# Designing a minibinder for ribosomal RNA-processing protein 40

The target is ribosomal RNA-processing protein 40 from Strongyloidea.

Target sequence: MSKICLPGEELTTRIPKEEIKTVGYGIVRDPETDRLVARQAGVLRQQDEKCWISVHSKRYVVEKGDRVIGIVTGSMGDFFKLDIGTAENAVISFLSFEGATKRNRPELKIGDVVYAQVVDEFAHTDIELTCVDAVSRARGLGALTGGFLFKTSCNLARRLLSNQSQLLKLLGKDYRFEITVGLNGRIWLKSAVHKDVITIYNIIKWSEYVLECDIPRYVEDEIRKSKGFPVIDETVKEEAMETSA

Starting binder sequence: NDEEFLKDFFTALFEELFEKSEETKDEEGKPHEEEFEYKDEDGRSITAKIYYYVEDGEFKWVVEIDDIKN

This is the structural model for those sequences.
Amino acid sequence: MSKICLPGEELTTRIPKEEIKTVGYGIVRDPETDRLVARQAGVLRQQDEKCWISVHSKRYVVEKGDRVIGIVTGSMGDFFKLDIGTAENAVISFLSFEGATKRNRPELKIGDVVYAQVVDEFAHTDIELTCVDAVSRARGLGALTGGFLFKTSCNLARRLLSNQSQLLKLLGKDYRFEITVGLNGRIWLKSAVHKDVITIYNIIKWSEYVLECDIPRYVEDEIRKSKGFPVIDETVKEEAMETSA
Amino acid sequence: NDEEFLKDFFTALFEELFEKSEETKDEEGKPHEEEFEYKDEDGRSITAKIYYYVEDGEFKWVVEIDDIKN
């Protein structure tokens, strides 16, 4: 039974006759006609009273210019070897760090975490990375110290980095933390408040199944739970939005 | 539910990190890599790799967290 959807496809006739209360990722409900339209290619999923589109990305496929998070696994000559979650080897020259010279090499250890960019050319089978731009400035690339590295889908990573994404901006209003998102589906997270790490990690991991229009409500509810306030039902929430708008 | 499992996991993990910081406070530059596994009674487990070392008297660390396994 095929469940594949294409962007712009009307889904109303394909969804079982059961009532759907929640519309998740990749589906938009037209408020005037109550029609459901796919906004994303993927697999139509349905469980209980929810529907969403699952986007299958089994592994990271490297592309030029991607910013990724890698873990140092060793060195070989003038290169550090990085694990970025690909079958191909990934390497970075010691000269590809801000301020590095032949006489002043960066000292990376196995297990160090590096935020790096895939260079535009692949002259050999290895993936080459850099921590500097064309004018030898880091621009936020480089080693990441102290913190938690966890995996997400590559699609969630792309979503989090989108200019249209609200999640990280909303979290930044209530929490003080550092975050780096790699397009290889890795996230590095650091906060001085350990409870906040747990809360932010959980919010991010479950946000993949929340439609972007629902993100403000989702974040508000999760923050209230973490602070000991009960989750407010939708009726109360709508009244609060009306009074505070 | 997964929220309480993750809370317990992170609590245990932060305690492990504190213990490692005390064990290594007199070291310098020696890299360490250890695996940390947390399981509950329902068969859910999560593993993490803890990388740590002391540089210029400062404890430096990164934890890589794997996905939850059932």
């Amino acid at each position: 039974m095929s469940k594949i959807c294409l962007p712009g496809e009307e889904l109303t006739t394909r969804i079982p006759k059961e009532e759907i209360k929640t519309v998740g990722y990749g589906i938009v409900r037209d408020p005037e006609t109550d029609r459901l339209v796919a906004r994303q290619a993927g697999v139509l999923r349905q469980q209980d009273e929810k529907c969403w589109i699952s986007v299958h990305s089994k592994r990271y496929v490297v592309e030029k210019g991607d910013r990724v998070i890698g873990i140092v696994t060793g060195s070989m000559g003038d290169f550090f070897k990085l694990d970025i979650g690909t079958a191909e080897n990934a390497v970075i020259s010691f000269l590809s760090f801000e301020g590095a010279t032949k006489r002043n090499r960066p000292e990376l250890k196995i297990g160090d975490v590096v935020y790096a960019q895939v260079v535009d050319e692949f002259a050999h089978t290895d993936i080459e990375l850099t921590c500097v731009d064309a004018v030898s400035r880091a621009r936020g690339l480089g080693a990441l110290t102290g913190g938690f590295l966890f995996k997400t889908s590559c699609n969630l990573a792309r979503r989090l980095l989108s200019n249209q994404s609200q999640l990280l901006k909303l979290l930044g209003k209530d929490y003080r933390f550092e975050i780096t998102v790699g397009l290889n589906g890795r996230i590095w997270l650091k906060s001085a408040v350990h409870k906040d790490v747990i809360t932010i990690y959980n919010i991010i991991k479950w946000s993949e199944y929340v439609l972007e229009c629902d993100i403000p409500r989702y974040v508000e509810d999760e923050i209230r739970k973490s602070k000991g306030f009960p989750v407010i039902d939708e009726t109360v929430k709508e009244e609060a939005m009306e009074t505070s708008a | 539910n997964d929220e309480e499992f993750l809370k317990d996991f992170f609590t245990a993990l932060f305690e492990e990190l504190f213990e490692k910081s005390e064990e290594t406070k007199d070291e310098e530059g020696k890299p360490h890599e250890e695996e940390f596994e947390y399981k509950d009674e329902d068969g859910r487990s999560i593993t993490a790799k803890i990388y740590y070392y002391v540089e210029d008297g400062e404890f430096k660390w990164v934890v890589e967290i794997d996905d939850i396994k059932n």

Every structure and outcome here is a computational prediction, and no binding has been measured.

1. Problem: What does F14T/E33F, in the binder's first helix and first strand, do to the starting design? Solution: It is predicted to be harmful. Binder Phe14 originally rests against target Phe148, His194 and Val197, while binder Glu33 only grazes target Ile110. The variant cannot be placed reliably on the target. Lost aromatic packing is a plausible cause, though either substitution could contribute.

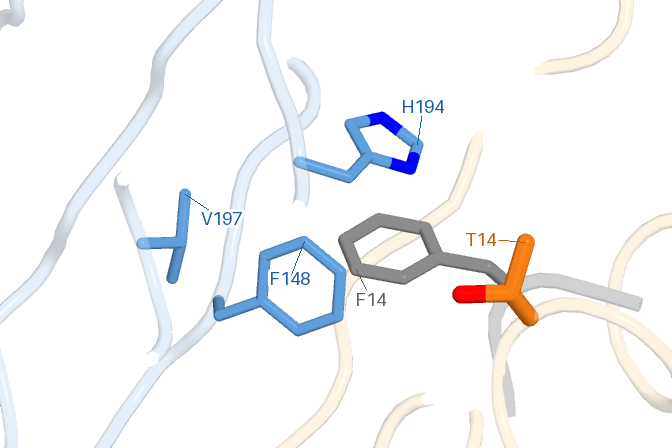
F14T is shown with target Phe148, His194 and Val197, with the old side chain in gray, the new one in orange and target residues in blue. Each close-up shows one of several predicted models, with close polar atoms joined by dashes; the text follows the consensus of the predictions, so the two can differ.

2. Problem: How does the helix substitution F14S fare alone? Solution: It is computed to be strongly unfavorable. No dependable binding arrangement emerges, probably because a small, polar serine cannot cover target Phe148, His194 and Val197 as a ring does.

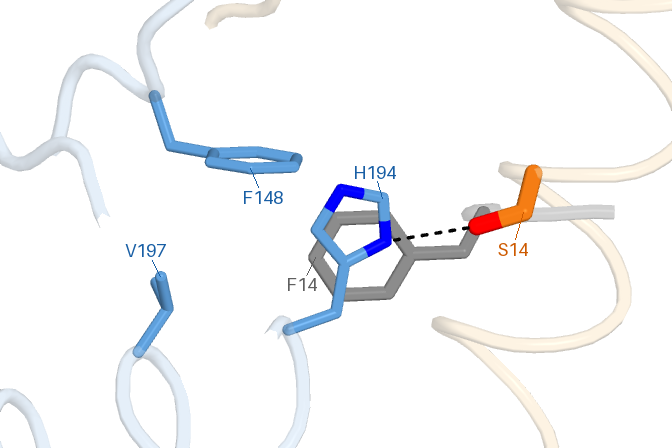
F14S is shown with target Phe148, His194 and Val197.

3. Problem: What about E33P/I65V, in the first and third strands? Solution: This pair is predicted to be very harmful. Binder Ile65 normally lies against target Phe148 and shares a backbone hydrogen bond with target Leu149, but the variant's placement is uncertain. Proline may disrupt its strand, and the shorter valine may pack less well.

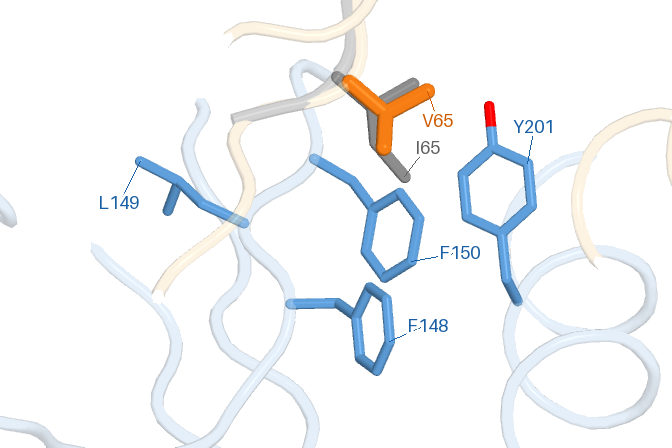
I65V is shown with target Phe148, Leu149, Phe150 and Tyr201.

4. Problem: What follows from F10L/W61Y, in the helix and third strand? Solution: The result is computed to be highly unfavorable. In the starting design, binder Phe10 meets target Phe148, Ile198 and Tyr201, while binder Trp61 covers target Gly146, Gly147 and Phe148. The variant has no reliable fit, perhaps because the smaller side chains leave these surfaces underfilled.

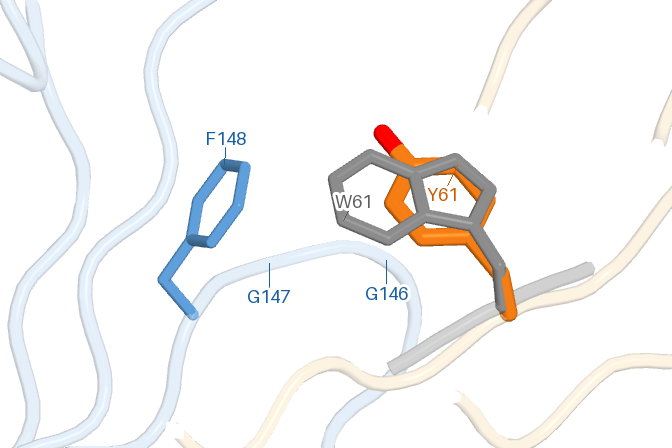
W61Y, overlaid on the earlier design's pose, is shown with target Gly146, Gly147 and Phe148.

5. Problem: How does the design respond to D2M/E33I, in the helix and first strand? Solution: The pair is predicted to be very helpful and becomes the running best. Like their predecessors, binder Met2 leans on target Trp206 and binder Ile33 just brushes target Ile110. Elsewhere, binder Leu6, Val62 and Ile65 gain contacts with target Asn202, Gly146 and Tyr201, respectively. Methionine may suit the tryptophan ring better than a charged aspartate, and isoleucine may steady the strand, but neither can be credited alone.

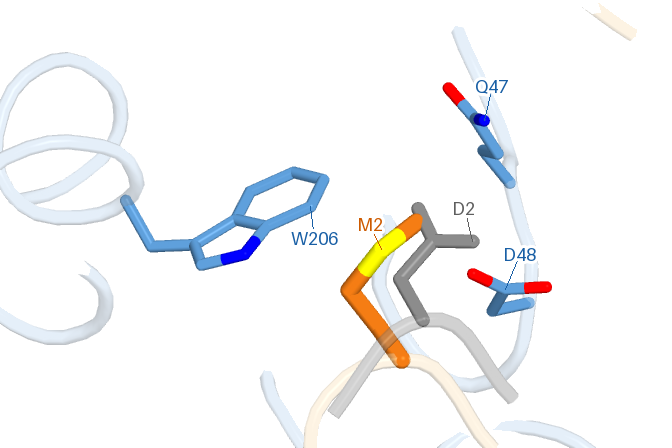
D2M is shown with target Gln47, Asp48 and Trp206.

6. Problem: What happens with K7Y/F14Y, both in the helix? Solution: This variant is computed to be favorable and is carried forward. Binder Lys7 hardly reaches target Ile198, whereas Tyr7 settles against target Ile198, Phe229, Pro230 and Ile232 and hydrogen-bonds to the Pro230 backbone. Binder Tyr14 keeps the contacts with target Phe148 and His194, and binder Glu3 and Glu4 now touch target Phe229. Broader nonpolar packing may explain the pair's gain, although of Tyr7's contacts only target Ile198 persists throughout later models.

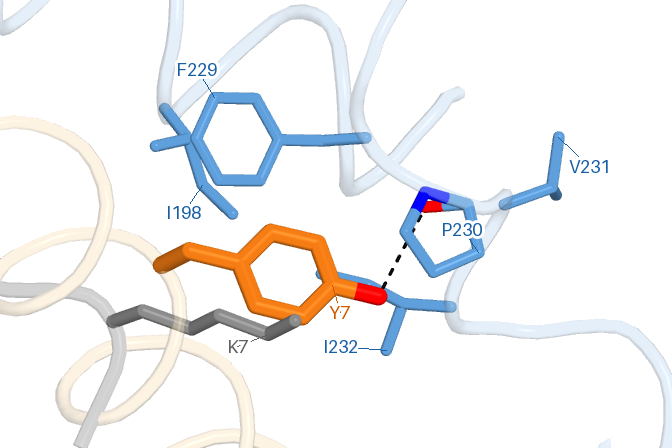
K7Y is shown with target Ile198, Phe229, Pro230 and Ile232.

7. Problem: What does V62N do in the third strand? Solution: It is predicted to be helpful, giving a new running best. Binder Val62 touches only target Val113. Asn62 keeps that contact, adds target Thr145, and hydrogen-bonds to target Trp188 and the backbone of Leu144, Gly146 and Gly147. Its amide, both donor and acceptor, seems well matched to these polar groups. Meanwhile, binder Glu3 gains a salt bridge to target Lys225, and binder Glu4 and Ile65 lose contact with target Phe229 and Tyr201, respectively.

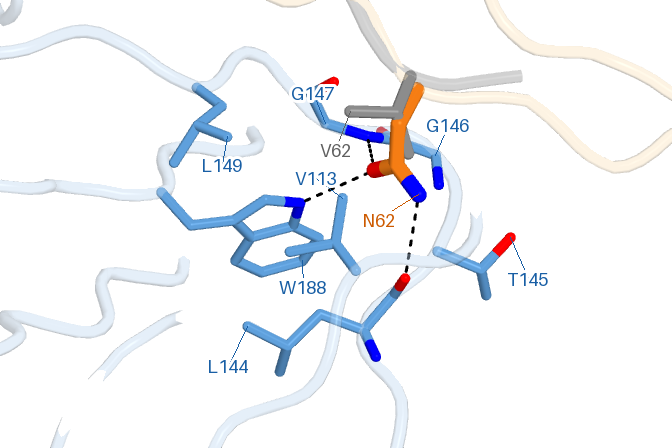
V62N is shown with target Val113, Leu144 through Gly147, and Trp188.

8. Problem: How does that strand take V63F/I65Y? Solution: The substitutions are computed to be strongly unfavorable. Binder Val63 and Ile65 both contact target Phe148 while their backbones pair with the target's around Leu149. The variant lacks a trustworthy placement, suggesting that bulky rings may crowd this pairing.

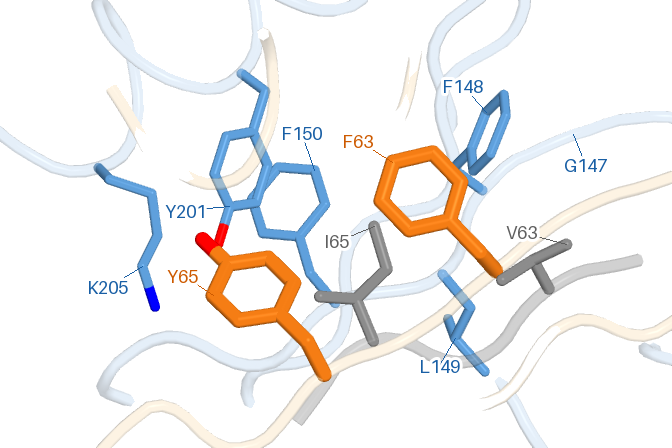
V63F/I65Y, overlaid on the earlier design's pose, is shown with target Phe148, Leu149, Tyr201 and Lys205.

9. Problem: What comes of N1I/E64D, at the binder's N-terminus and in its third strand? Solution: The pair is predicted to be harmless but brings no gain, so it is not kept. Binder position 1 has no stable contact either way. Binder Asp64 retains Glu64's contact with target Ile71, adding target Leu149 and a salt bridge to Lys151. Two losses may offset this: binder Glu3's bridge to target Lys225 and binder Asn62's bond to target Gly146.

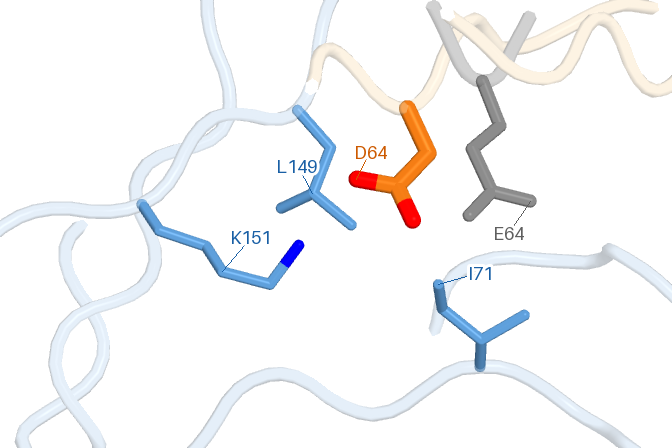
E64D is shown with target Ile71, Leu149 and Lys151.

10. Problem: Where does Y7I/Y14F, in the helix, leave the design? Solution: It is computed to be neutral, and the running best stands. Binder Ile7 still meets target Ile198 and also reaches Phe229, while either ring at binder position 14 covers target Phe148 and His194. The tyrosine hydroxyls appear dispensable.

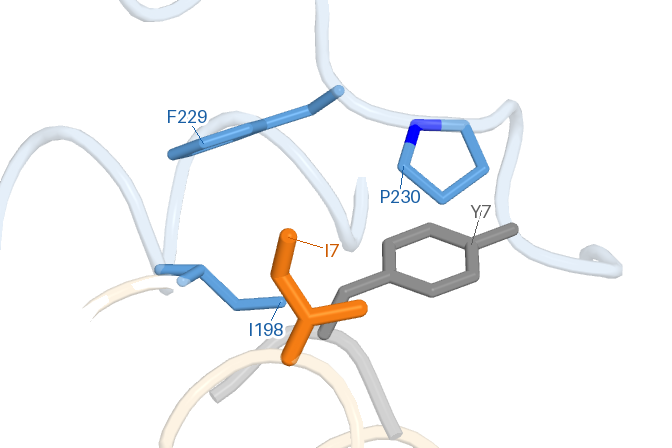
Y7I is shown with target Ile198, Phe229 and Pro230.

11. Problem: What is the effect of N62T in the third strand? Solution: It is predicted to be harmful. Binder Thr62 touches only target Val113, giving up asparagine's hydrogen bonds and its contact with target Thr145. Polarity alone seems insufficient, as threonine is shaped like valine and probably lacks the amide's reach.

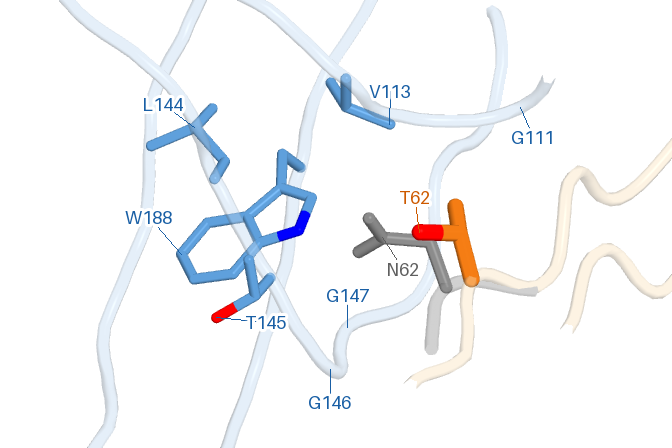
N62T is shown with target Val113, Leu144 through Gly147, and Trp188.

12. Problem: How does E3Y, early in the helix, compare? Solution: It is predicted to be harmless, with no advantage, and is not adopted. Binder Glu3 touches target Phe229 and bridges to Lys225, but sits near the like-charged Glu222. Tyr3 hydrogen-bonds to target Asn202 and Glu222 and lies against Lys225, Ser226 and Phe229. The new contacts may simply balance the lost salt bridge.

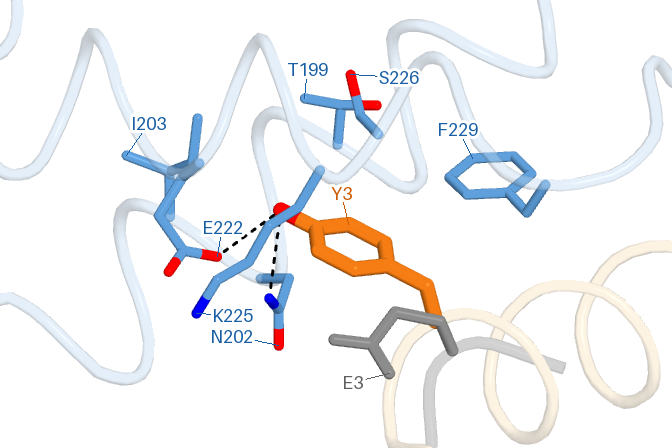
E3Y is shown with target Asn202, Glu222, Lys225, Ser226 and Phe229.

13. Problem: What about F10Y/Y51I, in the helix and second strand? Solution: This combination is computed to be very unfavorable. In the running best, binder Phe10 nestles among target Phe148, Val197, Ile198 and Tyr201, and binder Tyr51 meets target Ile71 and Gly111. The variant cannot be positioned with confidence. A hydroxyl in the nonpolar pocket, the missing ring at binder position 51, or both could be responsible.

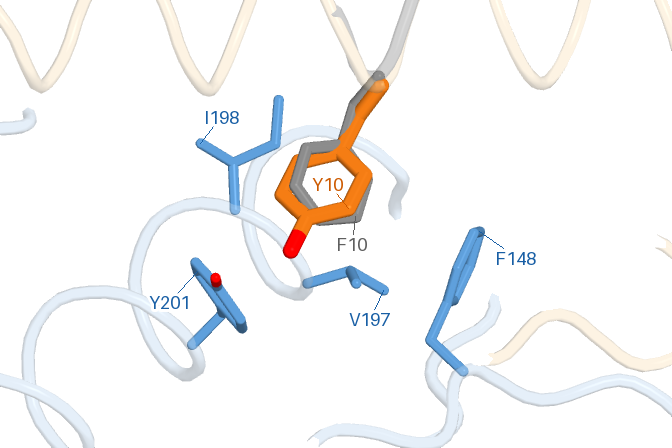
F10Y, overlaid on the earlier design's pose, is shown with target Phe148, Val197, Ile198 and Tyr201.

14. Problem: What does F18E do farther along the helix? Solution: The substitution is computed to be neutral and is left behind. Neither side chain makes lasting contact with the target, which probably explains the tolerance.

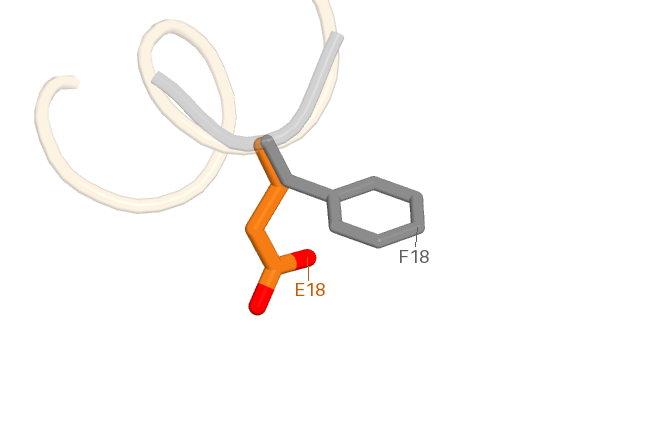
F18E is shown with no target residue near enough to draw.

15. Problem: How does L13W/W61N, in the helix and third strand, turn out? Solution: It is predicted to be severely harmful. Binder Leu13 and Trp61 both border target Phe148 in the running best, but the variant finds no convincing arrangement. Tryptophan may crowd the first site, while asparagine may leave target Gly146 and Gly147 uncovered at the second.

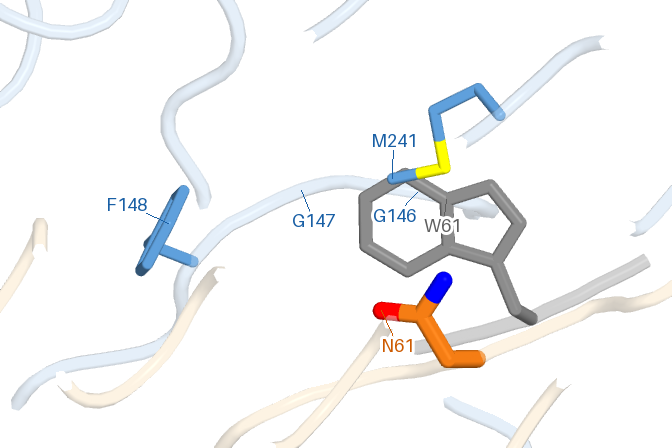
W61N is shown with target Gly146, Gly147 and Phe148.

16. Problem: What results from N62W in the third strand? Solution: It is computed to be strongly unfavorable. Binder Trp62 contacts target Ile71, Gly111, Val113, Leu149 and Trp188 and hydrogen-bonds to the Gly111 backbone. However, asparagine's hydrogen bonds vanish, and binder Leu13 and Tyr53 lose their packing against target Phe148 and Asp112, respectively. Extra bulk apparently cannot replace the polar network.

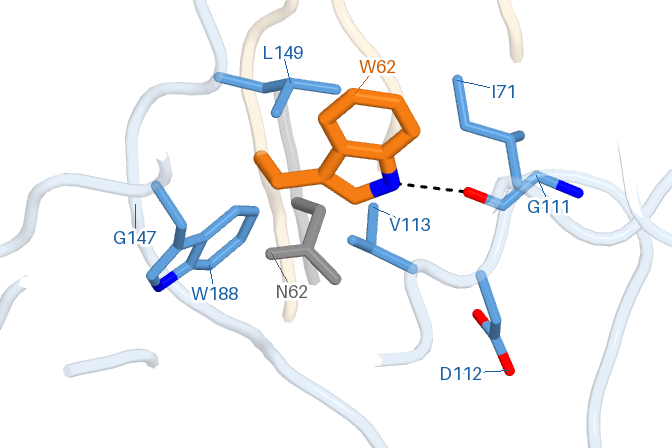
N62W is shown with target Ile71, Gly111, Val113, Leu149 and Trp188.

The overall best is variant 7, which carries D2M/K7Y/F14Y/E33I/V62N and is computed to be far more favorable than the start.

Final binder sequence: NMEEFLYDFFTALYEELFEKSEETKDEEGKPHIEEFEYKDEDGRSITAKIYYYVEDGEFKWNVEIDDIKN

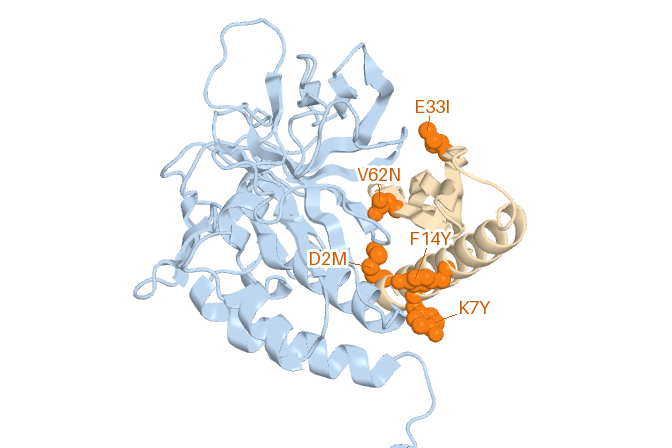
The final complex is shown with the target in pale blue, the binder in pale orange and side chains that differ from the start as orange spheres.

The predictions favor a binder that surrounds target Phe148 with a helix and a strand. On the strand, binder positions 61, 63 and 65 pair with the target's backbone, with tryptophan favored at 61 and branched aliphatic residues at 63 and 65, though these are only tested in double substitutions. At binder position 62, asparagine's hydrogen-bonding amide is preferred to valine, threonine or tryptophan.

On the binder's helix, the predictions favor Phe10, Leu13, an aromatic ring at 14, and tyrosine or isoleucine at 7 against target Ile198. Binder Met2 and Ile33 are favored as a pair, while Tyr51, Tyr53 and Asp67 supply further contacts. Binder positions 3, 18 and 64 tolerate the substitutions tried. The models argue against small polar residues at 14, and against combinations that shrink Trp61, alter Phe10, put proline at 33 or place rings at 63 and 65.